The target is a putative phage-related baseplate assembly protein.

Target sequence: MIRYGTVTSIFPDKGTVKVTFEDLNIPSAEIPVLQGRTEKTKHYSMPKIGESGICIFPENSFSGFYLGSGYNDATPIPISAKEGVEITVFNDGTIISYDEKSSKLYINCNNKIEIVAQNIKITCPKTEIIGDINVTGTIDVKGSVNASEEVSAKGIELSEHTHSGVKAGGDTTGGPQ

Starting binder: DPELDAKLDEVLNSKTLDEFYANEDKFIPVLNRLIKDGKITYEEGIVMMKKVFKRFQELEAQQ

Co-folded model of the target and the binder:
Amino acid sequence: MIRYGTVTSIFPDKGTVKVTFEDLNIPSAEIPVLQGRTEKTKHYSMPKIGESGICIFPENSFSGFYLGSGYNDATPIPISAKEGVEITVFNDGTIISYDEKSSKLYINCNNKIEIVAQNIKITCPKTEIIGDINVTGTIDVKGSVNASEEVSAKGIELSEHTHSGVKAGGDTTGGPQ
Amino acid sequence: DPELDAKLDEVLNSKTLDEFYANEDKFIPVLNRLIKDGKITYEEGIVMMKKVFKRFQELEAQQ
């Protein structure tokens, strides 16, 4: 049996909701939200209060599942949604999308992105970073480094380093101290 | 059915939403079993669920 209703309560810690069926003025029981995967690999996505969607119940039962919602004139698709686009839009405007026609992965996060892994490898002809970079560890560069301002090590700027132990003659100076 | 009537009374006499949810969780399985066993009709279950909804609305309005 299929019923349309509005989500009136959510229970995030259980993955369940209560739905009100306005045509009958009856509630659902506390029913699970259908998820794509629940064993070992787990998907978790909860509706918000006020979402209108469908439930399915076994014949002559008041226990069932909330299946989800569909878009309509009152609940339109995301602005960036179109053919060939996979997109998630969060309430704060954060977007994760993939456009098949341009082969573009787009991530626009309003606050933080955290990446935790044993290894990260970036392979591309060009990388641009705008902002400060803090590195704990070493940097190994197999090309040049160009800086428009000073570079310093151990509190000594490259323009002000000195050499010690230099003798007169044809020798070259040692490295910086 | 004495078990069903007792559990329905517990739902209808709940004083908080937390009590209501806990009592409803005990009531619904008994209701479903008795309908499956043919001891009550689905339509009788609808009547009981309308009473449950009225109690929910009363408790919700108290918040």
């Amino acid at each position: 049996m299929i019923r349309y209703g509005t989500v009136t309560s959510i229970f995030p810690d259980k993955g369940t909701v209560k739905v009100t069926f306005e045509d009958l003025n009856i509630p659902s029981a506390e029913i699970p939200v259908l998820q794509g995967r629940t064993e070992k690999t787990k998907h978790y996505s909860m509706p918000k209060i006020g979402e209108s969607g469908i439930c399915i119940f076994p014949e002559n039962s008041f226990s069932g599942f909330y299946l989800g919602s569909g878009y309509n004139d009152a609940t339109p698709i995301p602005i960036s949604a179109k053919e060939g686009v996979e997109i998630t839009v969060f309430n704060d405007g954060t977007i994760i999308s993939y456009d098949e026609k341009s082969s573009k992965l787009y991530i626009n996060c309003n606050n933080k992105i955290e990446i935790v892994a044993q290894n990260i490898k970036i392979t591309c002809p060009k990388t641009e970073i705008i902002g400060d970079i803090n590195v704990t560890g070493t940097i190994d560069v197999k090309g040049s480094v160009n800086a428009s301002e000073e570079v310093s090590a151990k509190g000594i700027e490259l323009s002000e380093h000195t050499h010690s132990g230099v003798k007169a003659g044809g020798d070259t100076t040692g490295g910086p101290q | 059915d004495p078990e069903l009537d007792a559990k329905l009374d517990e739902v209808l006499n709940s004083k908080t939403l937390d009590e209501f949810y806990a009592n409803e969780d005990k009531f619904i399985p008994v209701l479903n079993r008795l309908i499956k066993d043919g001891k009550i009709t689905y339509e009788e279950g609808i009547v009981m669920m309308k009473k449950v909804f009225k109690r929910f609305q009363e408790l919700e309005a108290q918040q």

All structures and binding effects here are computed predictions, which would take experiments to confirm.

The first variant changes the binder's Asn32 to Gln. From helix 2, the asparagine hydrogen-bonds to the target's Ser63 and to the backbone of its Phe62. The modelled interface deteriorates, and no reliable binding arrangement emerges. Glutamine has the same amide, but its extra carbon probably carries that group past its partners.

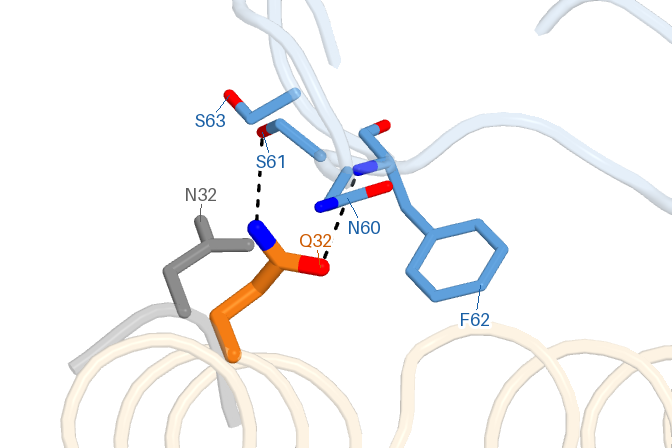
Asn32 to Gln, with the old side chain in gray, the new one in orange, and target Asn60, Ser61, Phe62 and Ser63 in blue. Here and below, any dashes link polar atoms that lie close in one sampled model; the text follows the consensus of the predictions, so the two can differ.

Again from the starting design, Asn32 to Ser offers those same partners a hydroxyl. This time the modelled interface deteriorates sharply, and the binder's placement is uncertain. Serine may be too short to bridge both, which suggests that reach matters here as well as polarity.

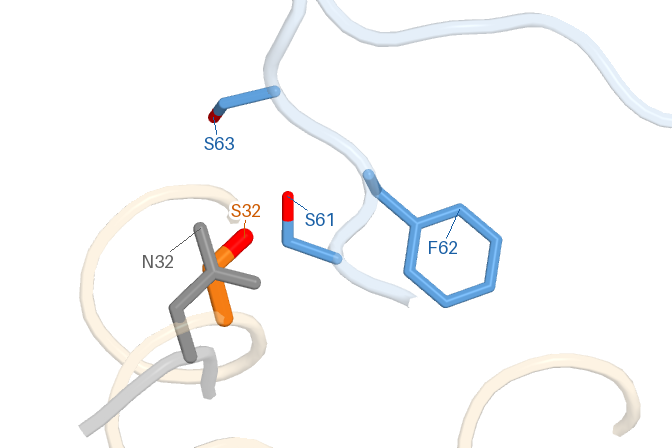
Asn32 to Ser beside target Ser61, Phe62 and Ser63.

Next come two helix 2 mutations together, Phe20 to Leu and Leu31 to Glu. Phe20 has no consistent contact with the target, while Leu31 rests against target Phe62. The modelled interface deteriorates, leaving no dependable structure. A charge beside an aromatic ring is a plausible cause, though the two effects cannot be separated.

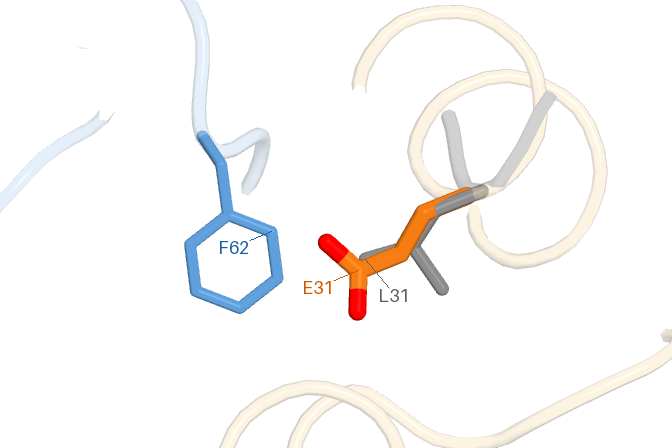
Leu31 to Glu next to target Phe62.

Still on the starting design, Tyr21 to His is paired with Glu24 to Gln. In helix 2, the tyrosine lies against the target's Phe11 and Lys18, and the glutamate forms a salt bridge with that lysine. The modelled interface improves, making this the best design so far.

His21 keeps the Phe11 contact and hydrogen-bonds to target Ser9 and Lys18, with a backbone bond to the lysine too. Gln24 touches Lys18 and hydrogen-bonds to both it and the backbone of target Ser28. Elsewhere, binder Asp25 gains a salt bridge to Lys18, while binder Ile46 and Val52 meet target Ile26 and Pro27, respectively. The richer polar network probably helps, but neither mutation can be credited alone. Both are carried forward.

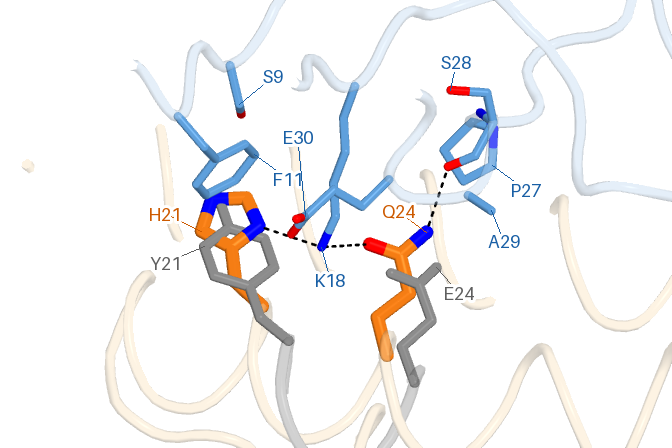
Tyr21 to His and Glu24 to Gln among target residues including Ser9, Phe11, Lys18 and Ser28.

Gln24 to Met then replaces the amide bonded to target Lys18 and Ser28 with a nonpolar chain of similar length. The result is a deterioration of the modelled interface. Methionine only grazes target Lys18, Pro27 and Ser28. Binder Ile28 gains contact with target Phe62, but binder Val52 leaves Pro27. The missing hydrogen bonds are the likeliest cost.

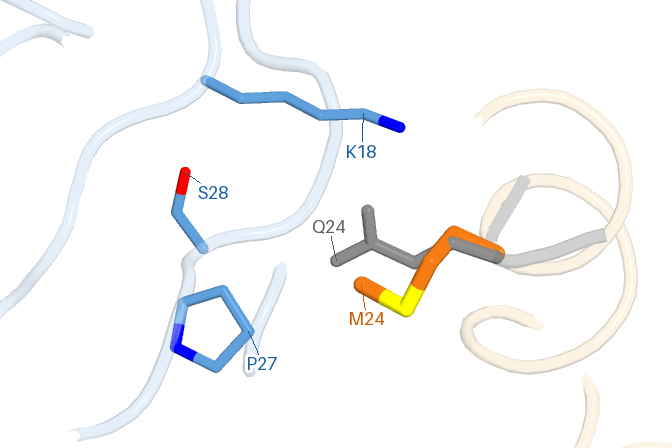
Gln24 to Met near target Lys18, Pro27 and Ser28.

In helix 3, Phe53 to Lys swaps out a ring that covers the target's Thr20, Asn25, Ile26 and Pro27. The modelled interface deteriorates. Lysine stays on this patch and hydrogen-bonds to target Asn25, but it loses Ile26, and binder Ile35 comes away from target Phe62. The new bond apparently cannot replace a broad hydrophobic face.

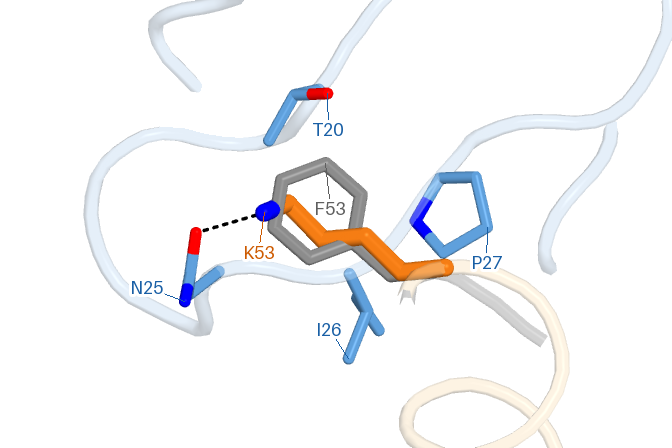
Phe53 to Lys with target Thr20, Asn25, Ile26 and Pro27.

His21 to Leu puts a hydrocarbon where the binder meets target Ser9, Phe11 and Lys18. A large deterioration of the modelled interface follows, with no convincing fit between the proteins. Leucine is neither aromatic nor able to hydrogen-bond through its side chain, so it may lack what both histidine and tyrosine offer.

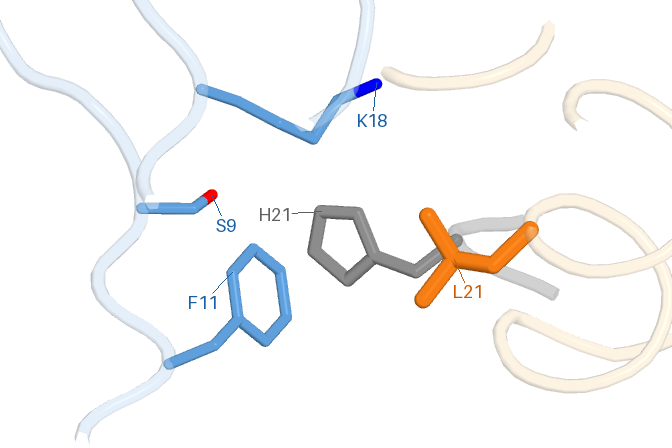
His21 to Leu beside target Ser9, Phe11 and Lys18.

With Gln24 to Tyr, an aromatic ring takes over from the amide that links target Lys18 and Ser28. The modelled interface deteriorates badly, and the binder cannot be placed reliably. Tyrosine can hydrogen-bond, but its rigid bulk probably keeps it from reproducing glutamine's geometry.

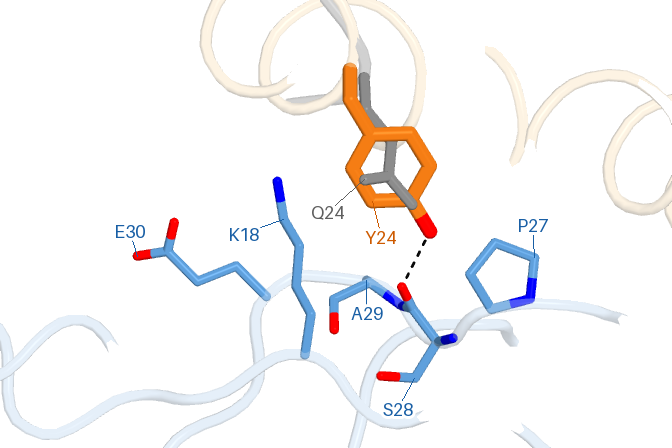
Gln24 to Tyr with target Lys18 and the stretch from Pro27 to Glu30.

Gly45 to Tyr adds a large side chain in helix 3, where the glycine only brushes target Phe62. The modelled interface deteriorates steeply. There is no trustworthy structure to inspect, but the ring may crowd the space that lets neighboring binder residues approach Phe62.

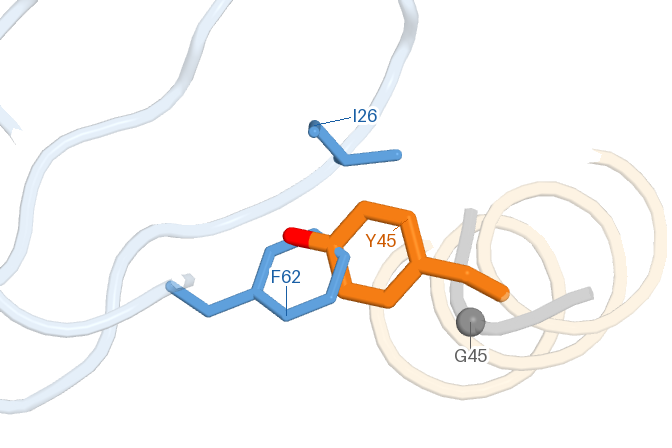
Gly45 to Tyr, laid onto the earlier design's pose, with target Ile26 and Phe62.

Another variant combines Asp25 to Leu with Tyr42 to Ser. The aspartate, in helix 2, pairs with target Lys18 but sits near the negative charge of target Glu30. The tyrosine, in helix 3, hydrogen-bonds to target Arg3 and leans on target Asn60 and Phe62. The modelled interface deteriorates greatly, and its geometry becomes uncertain. Losing either the salt bridge or the tyrosine's contacts could be responsible.

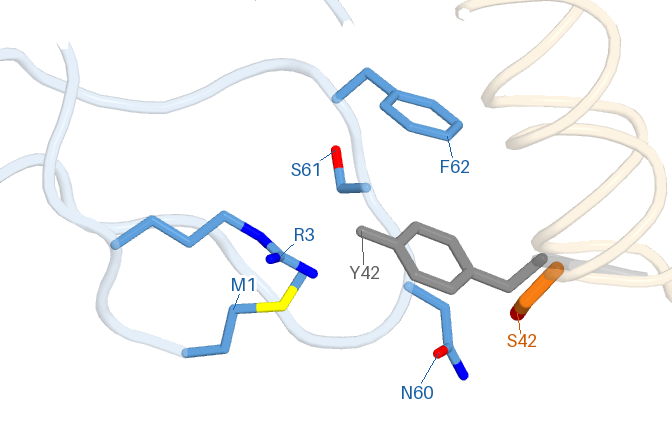
Tyr42 to Ser, superimposed on the earlier design's pose, near target Arg3, Asn60 and Phe62.

His21 to Asn presents a smaller polar group to target Ser9, Phe11 and Lys18. Against the best design so far, the modelled interface deteriorates. Asparagine retains the Phe11 contact and the hydrogen bonds to Lys18 but misses Ser9, and binder Tyr42 loses its bond to target Arg3. Preserving part of the polar network may explain why it costs less than leucine.

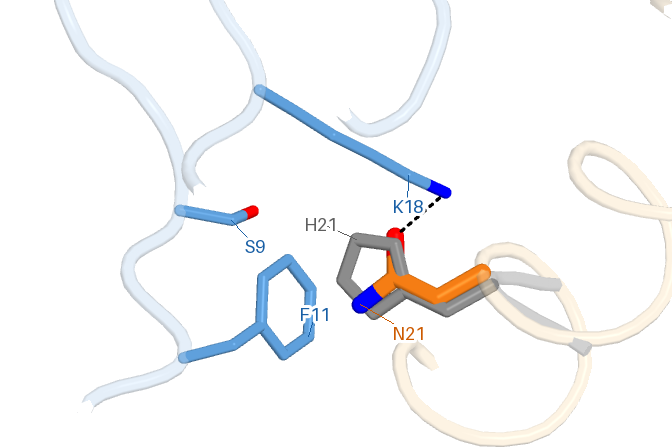
His21 to Asn facing target Ser9, Phe11 and Lys18.

Tyr42 to Asn changes only the binder residue that spans target Arg3, Asn60 and Phe62. The modelled interface deteriorates severely, with no clear bound arrangement. A short amide probably cannot both cover Phe62 and reach Arg3.

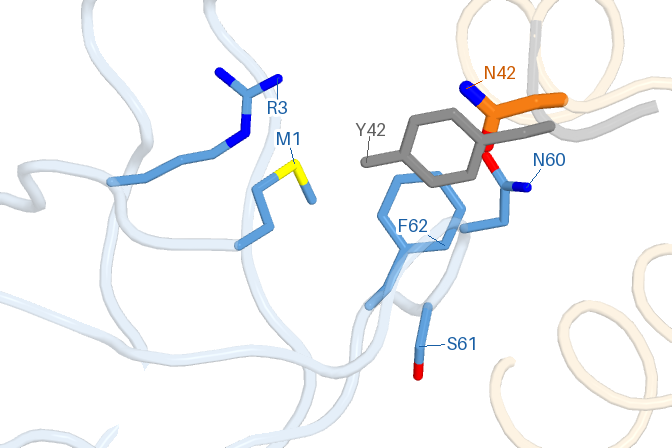
Tyr42 to Asn near target Met1, Arg3, Asn60 and Phe62.

Tyr42 to Gln brings a longer amide to the same target residues. Here too the modelled interface deteriorates sharply and the binder's position is unresolved. Extra length does not rescue the amide, which points to the aromatic ring, perhaps together with its hydroxyl, as the important feature.

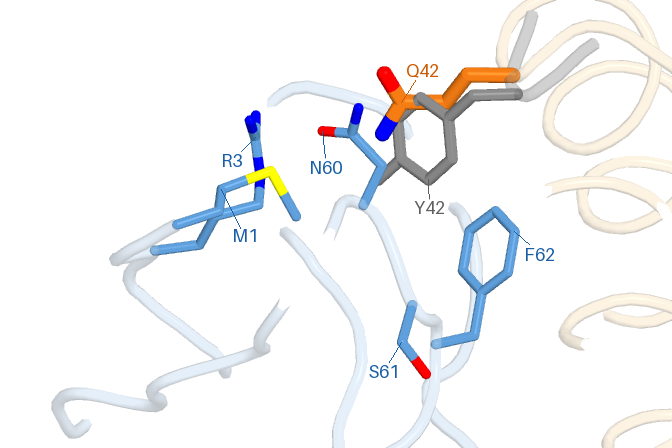
Tyr42 to Gln alongside target Met1, Arg3, Asn60 and Phe62.

Asp25 to Asn removes the binder's charge between target Lys18 and Glu30 while keeping nearly the same shape. The modelled interface improves, and the variant becomes the best design so far. The new asparagine hydrogen-bonds to both Lys18 and Glu30, although binder Phe53 loses touch with target Pro27. Turning a repulsion into a hydrogen bond seems to be worth more than the salt bridge.

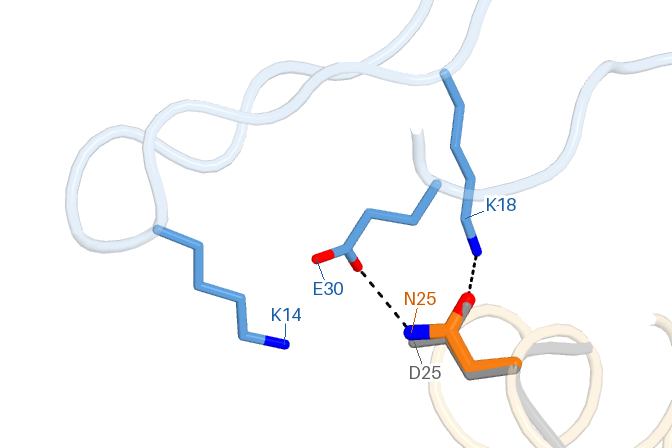
Binder Asp25 to Asn with target Lys14, Lys18 and Glu30.

On that background, Asn32 to Arg arrives with Ile46 to Val. The asparagine bonds to target Phe62 and Ser63, and the isoleucine, in helix 3, nestles against target Ile26 and Phe62. The modelled interface deteriorates heavily and yields no reliable contacts. An oversized arginine would fit the earlier results at position 32, but the smaller valine may also contribute.

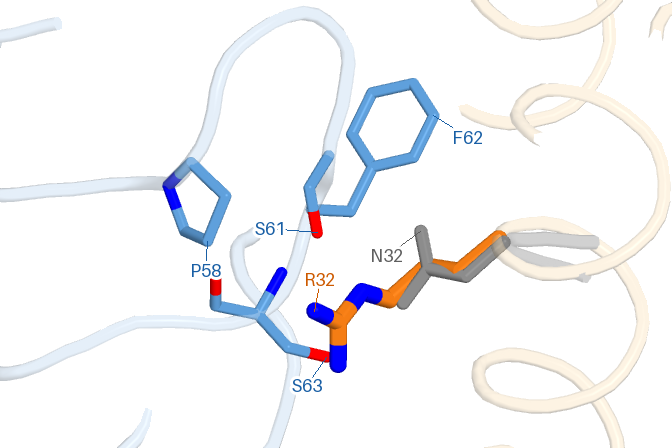
Asn32 to Arg, laid onto the earlier design's pose, with target Pro58, Ser61, Phe62 and Ser63.

Ile28 to Tyr enlarges a helix 2 residue that sits against target Ala29. The deterioration in the modelled interface is large. Tyrosine contacts target Pro27, Ser28 and Ala29 and hydrogen-bonds to the Pro27 backbone, and binder Phe53 regains Pro27. However, binder Asn32 loses its bond to target Ser63. The ring may win local contacts by disturbing a more valuable one.

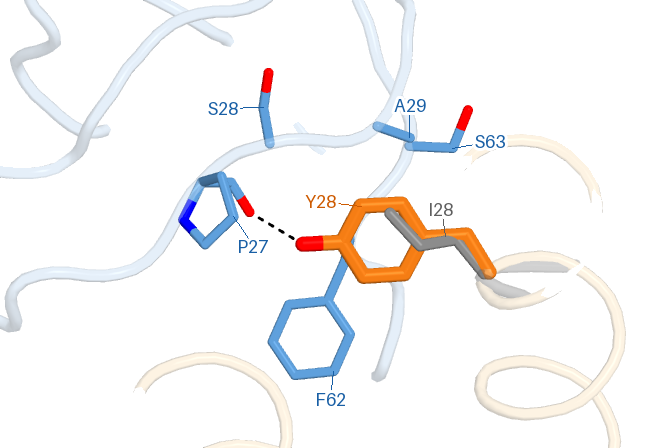
Ile28 to Tyr among target Pro27, Ser28, Ala29, Phe62 and Ser63.

Phe20 to Tyr adds a hydroxyl to a helix 2 ring that has no lasting contact with the target. The modelled interface improves, and the mutation is kept. Tyrosine only skims target Pro27, so the contacts do not explain the gain.

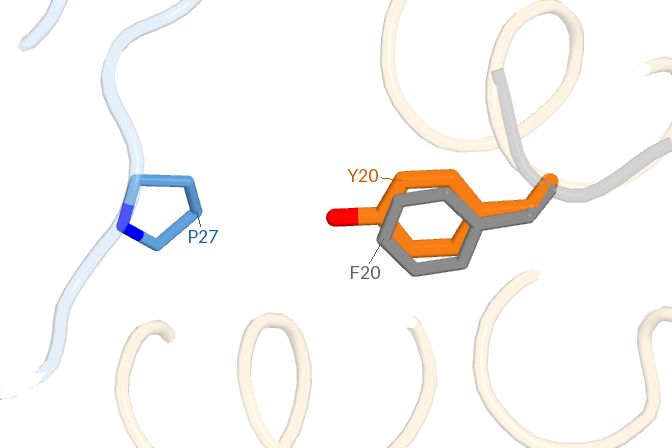
Phe20 to Tyr near target Pro27.

The best design overall carries Phe20 to Tyr, Tyr21 to His, Glu24 to Gln and Asp25 to Asn. Its modelled interface is greatly improved over the starting one and is predicted with confidence.

Final binder: DPELDAKLDEVLNSKTLDEYHANQNKFIPVLNRLIKDGKITYEEGIVMMKKVFKRFQELEAQQ

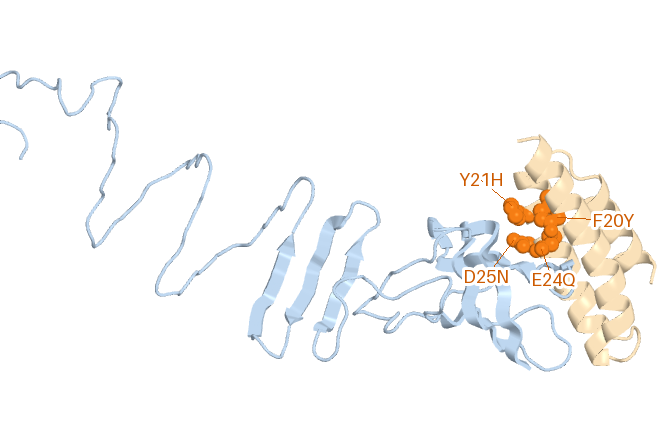
The whole final complex, with the target in pale blue, the binder in pale orange and the mutated side chains as orange spheres.

The predictions favor a binder that surrounds the target's Lys18 with neutral hydrogen-bonding groups. Histidine at 21 also lies against target Phe11, though its Ser9 bond is absent from the final model. Glutamine at 24 reaches the backbone of target Ser28, and asparagine at 25 bonds to target Glu30 as well. Tyrosine is preferred at nearby position 20, for unclear reasons.

Around target Phe62, the favored design keeps a hydrophobic cluster of Leu31, Ile35, Ile46 and Met49. Beside it, position 32 calls for asparagine to bridge target Phe62 and Ser63, and position 42 for tyrosine to cover Phe62 and reach target Arg3. The binder's Phe53 supplies a hydrophobic face for target Ile26 and Pro27. The predictions argue against aliphatic replacements at 21 and 24, bulky rings at 24, 28 and 45, smaller polar residues at 42, a lysine at 53, and a negative charge next to the target's Glu30.